# Reworking an antibody against a DUF4262 domain, one mutant at a time

The target is a DUF4262 domain-containing protein from Micromonosporaceae. The binder is an antibody Fv, a heavy and a light variable domain.

Target sequence: MRGRNWQPTERTGGPIDEVFDNLRQNIPHLLIERLDVTHPSDDDNVYFLGVSPRPDLVQIDTAPHGQPPFIIEADQRIVTDDPLHAATTTRAWLDQLTA
Starting antibody: VH: DVQLQESGPSLVKPSQTLSLTCSVTGDKIRSYSWSWIRKFPGNRLEYMGYVSVKGDPYYNPSLKSRISITRDTSKNQYYLDLNSVTTEDTATYYCANPSDGYWGQGTLVTVSA VL: DIVLTQSPATLSVTPGNSVSLSCRASQSISNKLHWYQQKSHESPRLLIKAASTRMSGIPSRFSGSGSGTDFTLSINSVETEDFGMYFCQQLYSTNLTFGGGTKLEIK

Predicted starting complex, target first:
């Protein structure tokens, strides 16, 4: 299993928490999984977002403690420090990939 | 099912660069970390290095000056380059995710004049 | 590097008997140890992850135990398809390492 379900009550303590809150409020059936590290050099600041039943449509990488920069990747890849930009881009890409 | 397949030359001359490709099917490579592992004559296994989920490489210190591991997520492939090979680099080369138990079938590479 | 020492190097057994294979780490690695089987002309097959968790599809006659520095793979009632090489592998340090292997062969 690549990752584990990232529950709505779980918090990193950083701005990514607000990105996830925004996405959950605006996308029915949003799935968020956090990387379950199996190699000791990987860090677990990697999230896989999808819409049920498709769990891995957009990947978001963060710095430790949910801090920017945010790297958002699907067919395209962007880097942003802005939680609002991260939320709106991720939402747009999830909408496109599920249309 | 995730499947891995190595491709590249089976014979390389000393001092040349050994270049191998791992083609992955059944899932996206960006979702996993991927390793190169080799098996020498006499059944000794050596971990060569890997490329992380974030795309960052790690190399075995014994190979660090000679090795490069990269990936291309659009082609769903990752690569090994091993520079300045000698006959001691003759081995069966595997692409793998050893943590989750995914392995290619292996490719024998012989380094010979 | 974390050195994994497997013993014995060769283990001869009559089918139906049980065996234990040893892997010792040069430092504590918690439970971060995998057991692999490799038969001739095949790729390694993951049997046991994290010292004791049997992978899906692996027969129940295989079991793993241990933590820290001393680890054991047990095979109860060895079958003819079990003969081959067995390797332990640590995932504690970034530079993953393998043991030298134990050859399980028919007596």
């Amino acid at each position: 299993m690549r990752g584990r379900n990232w529950q709505p009550t779980e918090r990193t303590g950083g701005p990514i928490d607000e990105v996830f809150d925004n996405l959950r409020q605006n996308i029915p059936h949003l799935l968020i999984e956090r990387l379950d590290v199996t190699h000791p050099s990987d860090d677990d600041n990697v999230y896989f977002l999808g819409v049920s039943p498709r769990p891995d449509l957009v990947q978001i990488d963060t710095a430790p403690h949910g801090q920017p920069p945010f790297i958002i990747e699907a067919d395209q890849r962007i880097v942003t420090d802005d939680p609002l930009h991260a939320a709106t881009t991720t939402r747009a890409w999830l909408d496109q990939l599920t249309a | 099912d995730v499947q891995l397949q190595e491709s590249g030359p089976s014979l390389v001359k000393p001092s040349q660069t050994l270049s191998l490709t791992c083609s992955v099917t059944g899932d996206k490579i960006r979702s996993y970390s991927w390793s190169w592992i080799r098996k020498f004559p006499g059944n000794r296994l050596e971990y060569m290095g890997y490329v992380s989920v974030k795309g960052d490489p790690y190399y075995n210190p014994s190979l660090k000056s000679r090795i490069s591991i990269t990936r291309d997520t659009s082609k769903n492939q990752y690569y090994l380059d091993l520079n300045s090979v000698t006959t001691e680099d003759t081995a069966t080369y595997y692409c793998a995710n050893p943590s989750d138990g995914y392995w290619g079938q292996g490719t024998l590479v012989t380094v010979s004049a | 590097d974390i050195v994994l020492t497997q013993s014995p190097a060769t283990l001869s057994v009559t089918p139906g008997n049980s065996v234990s294979l040893s892997c010792r780490a040069s430092q504590s690695i918690s439970n971060k140890l995998h057991w692999y089987q490799q038969k001739s002309h095949e790729s390694p097959r993951l049997l046991i992850k994290a010292a004791s968790t049997r992978m899906s599809g692996i027969p129940s006659r295989f079991s793993g135990s241990g933590s820290g520095t001393d680890f054991t793979l047990s095979i109860n009632s060895v079958e003819t398809e079990d003969f081959g090489m067995y390797f332990c592998q640590q995932l504690y340090s970034t530079n993953l390492t393998f043991g030298g292997g134990t050859k399980l062969e028919i007596k």

Structures and binding outcomes alike were computed, not measured: plausible, but still only predictions. Antibody residues carry the prefix H: or L: and are numbered sequentially along each chain; residues without a prefix are the target's.

## The site

The target offers a mixed surface. Leu35, Val46 and Phe48 form a greasy patch on its strands, ringed by acidic residues: Asp42, Asp43, Asp56, Asp61 and Glu73. Beside them runs a loop containing Thr38, His39, Pro40 and Ser41.

In the starting model, heavy-chain loop H1 sat near Asp56, with H:Arg30 bonding to the backbone of Leu57. In H2, H:Val53 filled the greasy patch and H:Lys54 formed a salt bridge with Asp43. H:Tyr50, L:Thr94 and L:Leu96 covered the His39 loop. Each mutant below was built on the best design so far, the incumbent.

## H:Tyr58→Ser, H:Ser99→Ala and L:Thr94→Pro

This triple mutant was built from the starting antibody. Toward the target, it was predicted to be the stronger binder, so it became the incumbent. H:Tyr58, in H2, had made no steady contact, and its serine only grazed Ser41. In H3, H:Ser99 lost a hydrogen bond to the backbone of Thr38, but alanine still packed there. In L3, proline kept only light contact where L:Thr94 had bonded to Ser41. The contacts don't explain the gain, and the three mutations can't be separated.

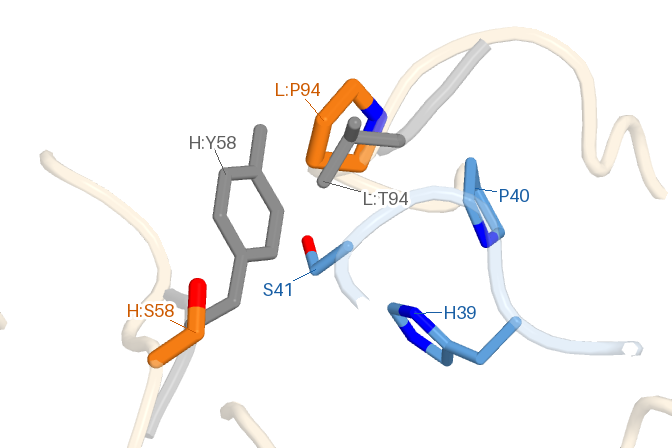
Close-up of L:Thr94→Pro and H:Tyr58→Ser, with old side chains gray, new ones orange and the target's His39, Pro40 and Ser41 blue. Dashes in these pictures mark polar contacts in a single prediction; only those that persist from model to model count as bonds in the text.

## H:Arg30→Leu

The leucine form of the antibody was predicted to grip the target less tightly, and the incumbent stayed. H:Arg30, in H1, had formed salt bridges with Asp56 and Glu73 and a hydrogen bond to Gln59. Leucine still packed on Gln59 and Glu73, but it has no charge to offer those acids, which probably accounts for the loss. A new salt bridge from H:Arg71 to Glu73 evidently didn't make up for it.

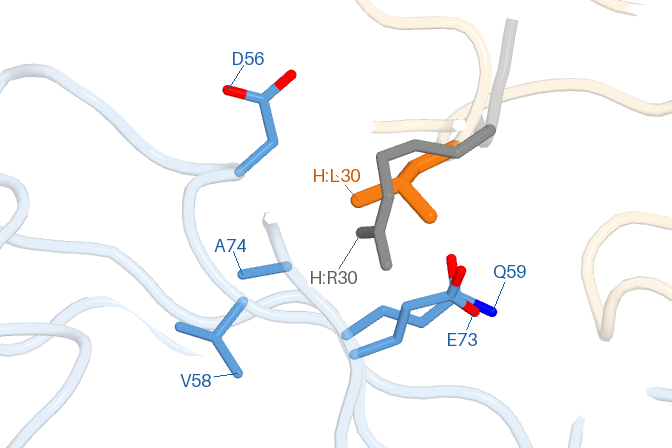
Close-up of H:Arg30→Leu beside the target's Asp56, Val58, Gln59, Glu73 and Ala74.

## H:Tyr50→Met and L:Leu96→Phe

With this pair included, the antibody was expected to underperform the incumbent, which was kept. H:Tyr50, in H2, had packed on His39 and Ser41 and bonded to the backbone of Asp42; L:Leu96, in L3, had packed on His39 and Pro40. The model could not place the mutant reliably on the target, so there are no new contacts to read, and the blame can't be divided.

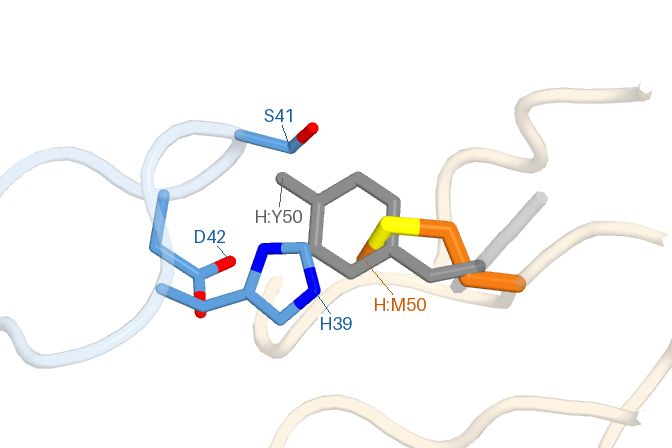
Close-up of H:Tyr50→Met beside the target's His39, Ser41 and Asp42.

## H:Tyr50→Gly and H:Asp100→Tyr

This double mutant was built from the incumbent. Toward the target, it was predicted to be the stronger binder, and it took over as incumbent. Glycine gave up all of H:Tyr50's contacts with His39, Ser41 and Asp42. In H3, H:Asp100 had bonded to the backbone of Met1; tyrosine packed on Thr38 instead. Elsewhere, H:Asp27 gained a salt bridge with Arg2, H:Val53 reached Asp42 and L:Pro94 packed on Pro40. Removing the bulky H:Tyr50 may have let the neighbors settle closer, but the pair was tested only together.

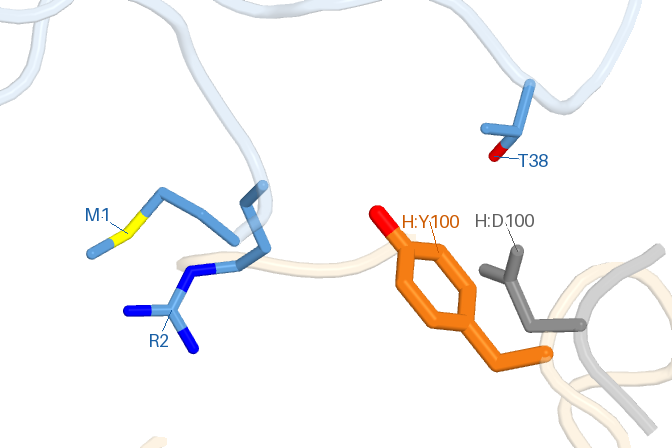
Close-up of H:Asp100→Tyr beside the target's Met1, Arg2 and Thr38.

## H:Ser33→His

The histidine form was predicted to grip the target about as tightly as the incumbent, which stayed in place. H:Ser33, in H1, had only brushed His39 and Asp42. Histidine, larger and still polar, formed hydrogen bonds with His39 and Ser41 and packed on His39 and Asp42. On paper that is a clear improvement in contact, yet no predicted gain came with it.

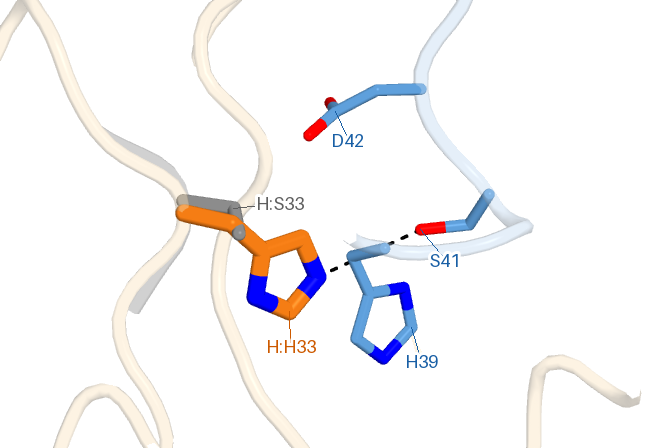
Close-up of H:Ser33→His beside the target's His39, Ser41 and Asp42.

## H:Ser33→Phe, H:Tyr100→Asp and L:Leu91→Val

With these three mutations, the antibody was expected to track the incumbent closely, so nothing was carried forward. H:Phe33 packed on His39, Ser41 and Asp42, where serine had hardly touched the target. H:Asp100 added a hydrogen bond to Thr38 while keeping the packing there. L:Val91, in L3, stayed at the edge of Thr38 and Pro40, much as leucine had. Any benefit from one mutation could have been hidden by a cost from another.

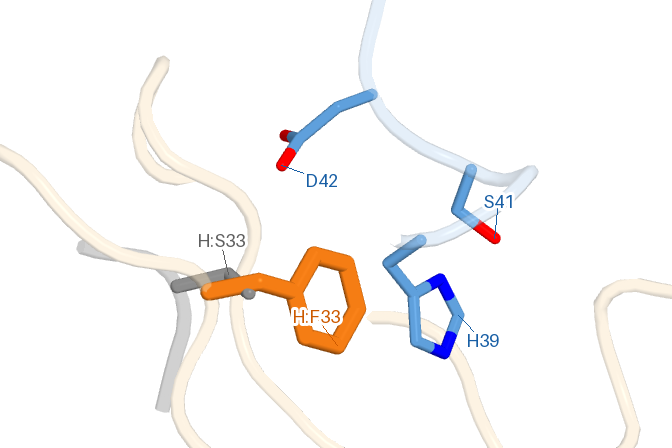
Close-up of H:Ser33→Phe beside the target's His39, Ser41 and Asp42.

## H:Ala99→Lys and L:Leu96→Ala

This double mutant was built from the incumbent. Toward the target, it was predicted to be by far the weaker binder, and it was dropped. H:Ala99, in H3, had packed on Thr38, and L:Leu96 on His39 and Pro40. The first mutation put a long, charged chain in a small residue's place; the second trimmed a greasy contact. Either could have hurt, and with no dependable pose, the model can't say which did.

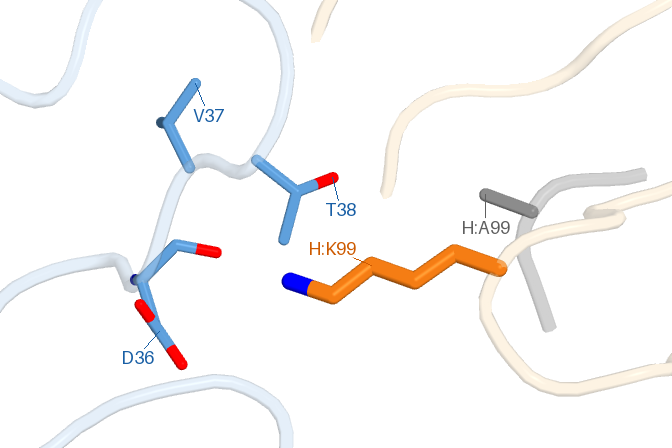
Close-up of H:Ala99→Lys beside the target's Asp36, Val37 and Thr38.

## H:Ser31→Ala and L:Tyr92→Ser

This form of the antibody was predicted to grip the target just as tightly as the incumbent, which was retained. H:Ser31, in H1, had packed on Arg2 and Phe48 and bonded to Asp56. Alanine kept the packing but can't make that side-chain bond, so the bond seems to have mattered little here. L:Tyr92, in L3, had only skimmed Pro40, and so did its serine replacement.

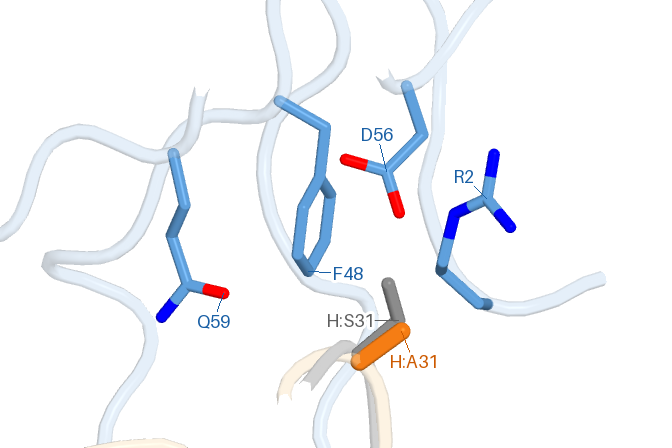
Close-up of H:Ser31→Ala beside the target's Arg2, Phe48, Asp56 and Gln59.

## H:Val53→Gly and H:Tyr100→Met

With this pair included, the antibody was expected to fall far short of the incumbent, which stayed. H:Val53 had packed on Leu35, Asp42 and Val46, and its backbone had bonded to Asp42. Glycine has no side chain to fill that greasy patch, a likely part of the problem. H:Tyr100 changed too, however, and the mutant had no trustworthy pose to settle the matter.

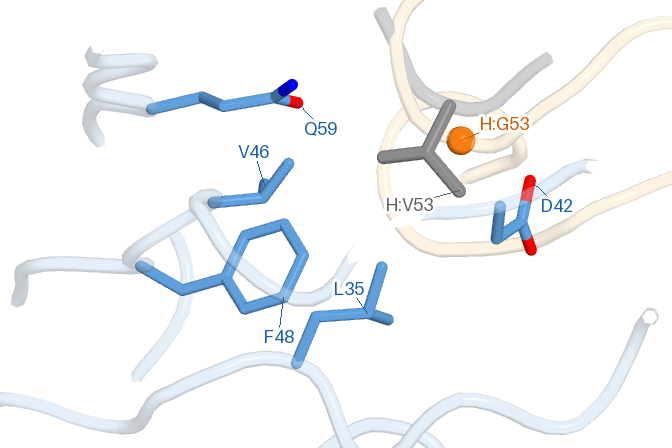
Close-up of H:Val53→Gly beside the target's Leu35, Asp42, Val46, Phe48 and Gln59.

## H:Arg30→Asn, H:Ser33→Arg and H:Val53→Leu

This triple mutant was built from the incumbent. Toward the target, it was predicted to be much the weaker binder, and it went no further. Asparagine removed H:Arg30's positive charge from an acidic neighborhood, arginine put a bulky charge at H:33, and leucine enlarged the side chain facing the greasy patch. The binding pose was again unreliable, so the damage can't be assigned.

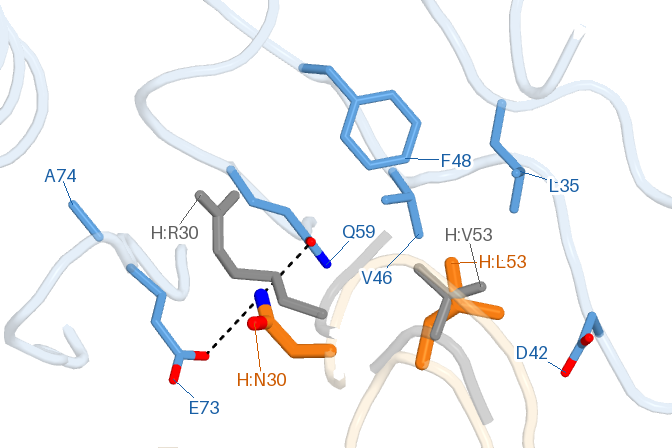
Close-up of H:Val53→Leu and H:Arg30→Asn beside the target's Leu35, Asp42, Val46, Phe48, Gln59, Glu73 and Ala74.

## H:Tyr100→Asp

The aspartate form was predicted to grip the target more tightly, and it became the new incumbent. This single mutation restored the starting residue in H3, now with glycine at H:50. Tyrosine had packed on Thr38; the smaller, polar aspartate formed a hydrogen bond with it instead. Nearby, H:Ser33 bonded to Asp42 and H:Ala99 packed on His39. A less bulky residue may have let H3 sit closer to the loop.

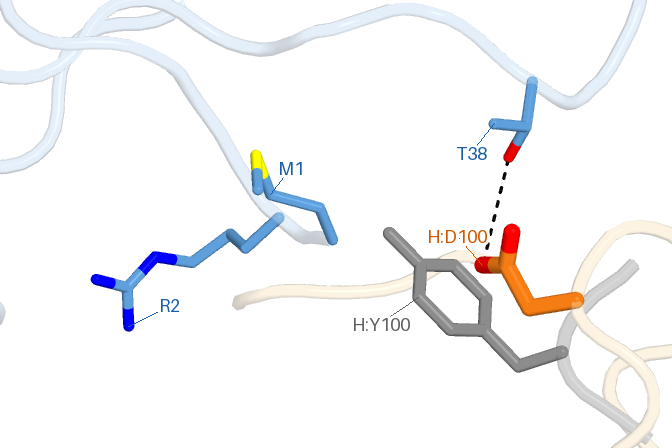
Close-up of H:Tyr100→Asp beside the target's Met1, Arg2 and Thr38.

## H:Val53→Lys and H:Ala99→Thr

With these two mutations, the antibody was expected to underperform the incumbent by a wide margin, so the incumbent stood. H:Val53 had been packing on Leu35, Asp42, Val46 and Phe48, and H:Ala99 on Thr38 and His39. Lysine brings a charge to a largely greasy pocket, a plausible cost despite the acids nearby. Still, threonine came along with it, and the pose was too uncertain to interpret.

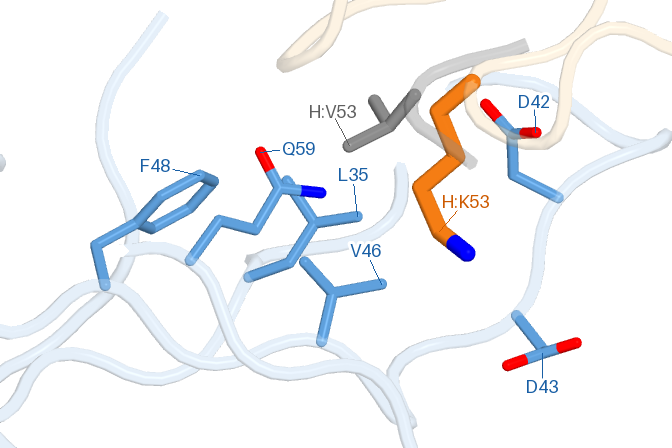
Close-up of H:Val53→Lys beside the target's Leu35, Asp42, Asp43, Val46, Phe48 and Gln59.

## H:Ala99→Ile

This mutant was built from the incumbent. Toward the target, it was predicted to be the weaker binder, and the incumbent was kept. Isoleucine still packed on Thr38 and His39, as alanine had, but the neighboring H:Asp100 lost its hydrogen bond to Thr38. The larger side chain probably crowded this tight spot.

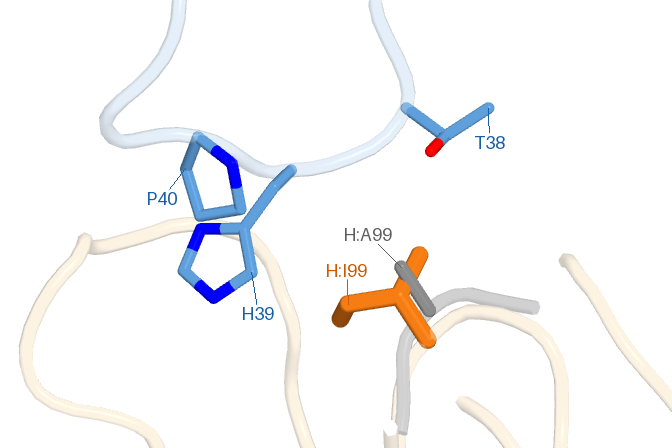
Close-up of H:Ala99→Ile beside the target's Thr38, His39 and Pro40.

## H:Asp27→Ser and H:Arg30→Lys

This form of the antibody was predicted to grip the target far less tightly, and it was set aside. H:Asp27, in H1, had sat near Asp56, like charge facing like charge, and serine removed that clash. Lysine kept a positive charge at H:30 but lost the salt bridge with Asp56, packing on Gln59 and Glu73 and bonding to Glu73's backbone. That lost bridge may have contributed, though the contacts hardly explain so large a drop.

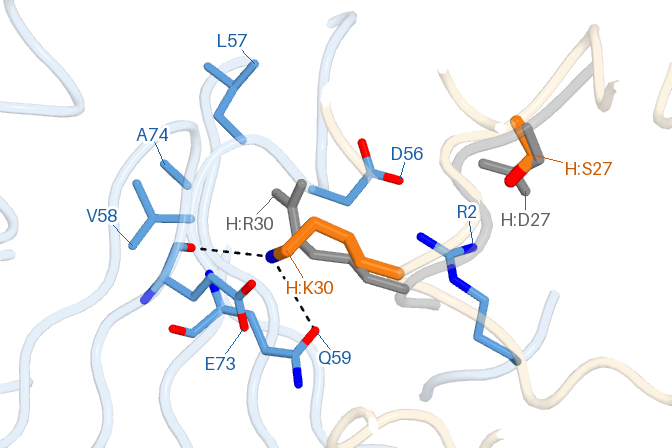
Close-up of H:Arg30→Lys and H:Asp27→Ser beside the target's Arg2, Asp56, Leu57, Val58, Gln59, Glu73 and Ala74.

## H:Ser33→His and H:Ser35→Asp

With this pair included, the antibody was expected to outbind the incumbent, and it replaced it. H:His33 bonded to His39 and Asp42 and packed on His39, Ser41 and Asp42. H:Ser35, also in H1, had scarcely met His39; aspartate formed a hydrogen bond with it. An acidic partner for a histidine is a sensible match. Histidine alone had made no difference earlier, which hints at a role for H:Asp35, but that test had tyrosine at H:100.

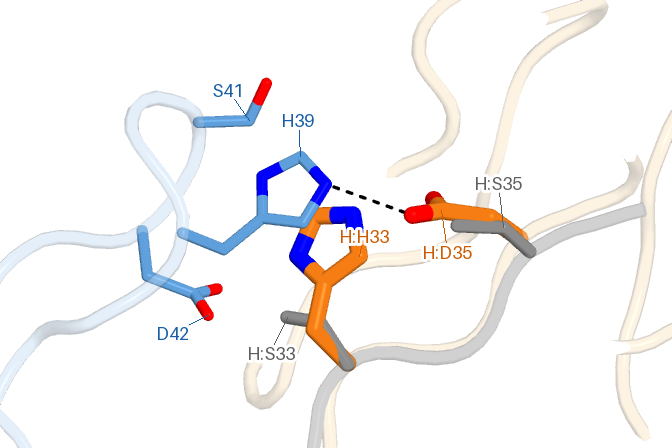
Close-up of H:Ser33→His and H:Ser35→Asp beside the target's His39, Ser41 and Asp42.

## H:Arg30→Gly

This mutant was built from the incumbent. Toward the target, it was predicted to be the weaker binder, and the incumbent remained. H:Arg30 had held a salt bridge with Asp56, bonded to Gln59 and packed on Gln59 and Glu73. Glycine, with no side chain, barely reached Gln59. A new bond from H:Lys28 to Leu57's backbone did not appear to compensate.

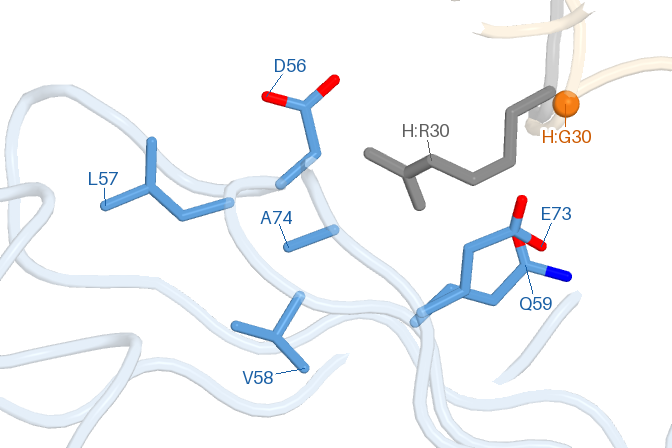
Close-up of H:Arg30→Gly beside the target's Asp56, Leu57, Val58, Gln59, Glu73 and Ala74.

## The best design

The overall best was the H:Ser33→His, H:Ser35→Asp mutant, predicted to bind far better than the starting antibody, with a confidently modelled interface.

Final antibody: VH: DVQLQESGPSLVKPSQTLSLTCSVTGDKIRSYHWDWIRKFPGNRLEYMGGVSVKGDPSYNPSLKSRISITRDTSKNQYYLDLNSVTTEDTATYYCANPADGYWGQGTLVTVSA VL: DIVLTQSPATLSVTPGNSVSLSCRASQSISNKLHWYQQKSHESPRLLIKAASTRMSGIPSRFSGSGSGTDFTLSINSVETEDFGMYFCQQLYSPNLTFGGGTKLEIK

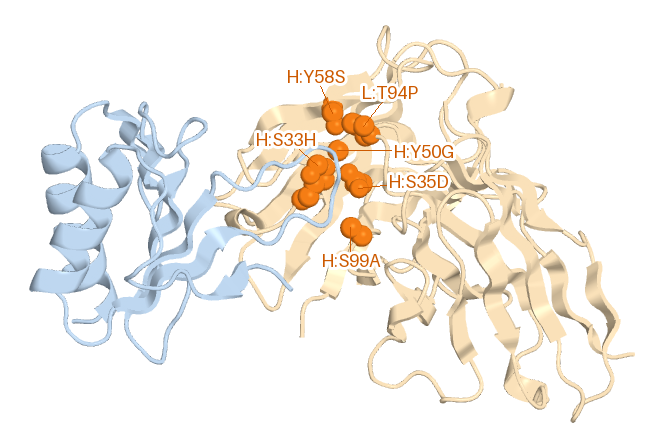
The whole final complex, with the target pale blue, the antibody pale orange and the side chains that differ from the start shown as orange spheres.

## What this target wants from a binder

The predictions favor arginine at H:30, facing Asp56, Gln59 and Glu73. Leucine and glycine each did worse alone; asparagine and lysine did far worse, but in company with other mutations. H:Lys54, never varied, kept its salt bridge with Asp43 in the final model.

They also favor a medium-sized, greasy side chain at H:53, over Leu35 and Val46. Glycine, leucine and lysine all came with large predicted losses, though never alone. At H:99, small looks best: isoleucine was worse alone, while lysine and threonine appeared in mutants that fared far worse.

Around His39 and Thr38, polar groups seem welcome. Aspartate at H:100 beat tyrosine in a direct comparison, and histidine at H:33 with aspartate at H:35 helped as a pair. L:Leu96 is probably worth keeping, since both mutants that changed it did worse, each with a second mutation.

Finally, more contact is not always better. Glycine at H:50 gave up a tyrosine's contacts in a mutant that improved, and that mutant's other mutation was later reversed with a further gain. The predictions favor avoiding bulk at H:50 and H:99, and keeping the positive charge at H:30.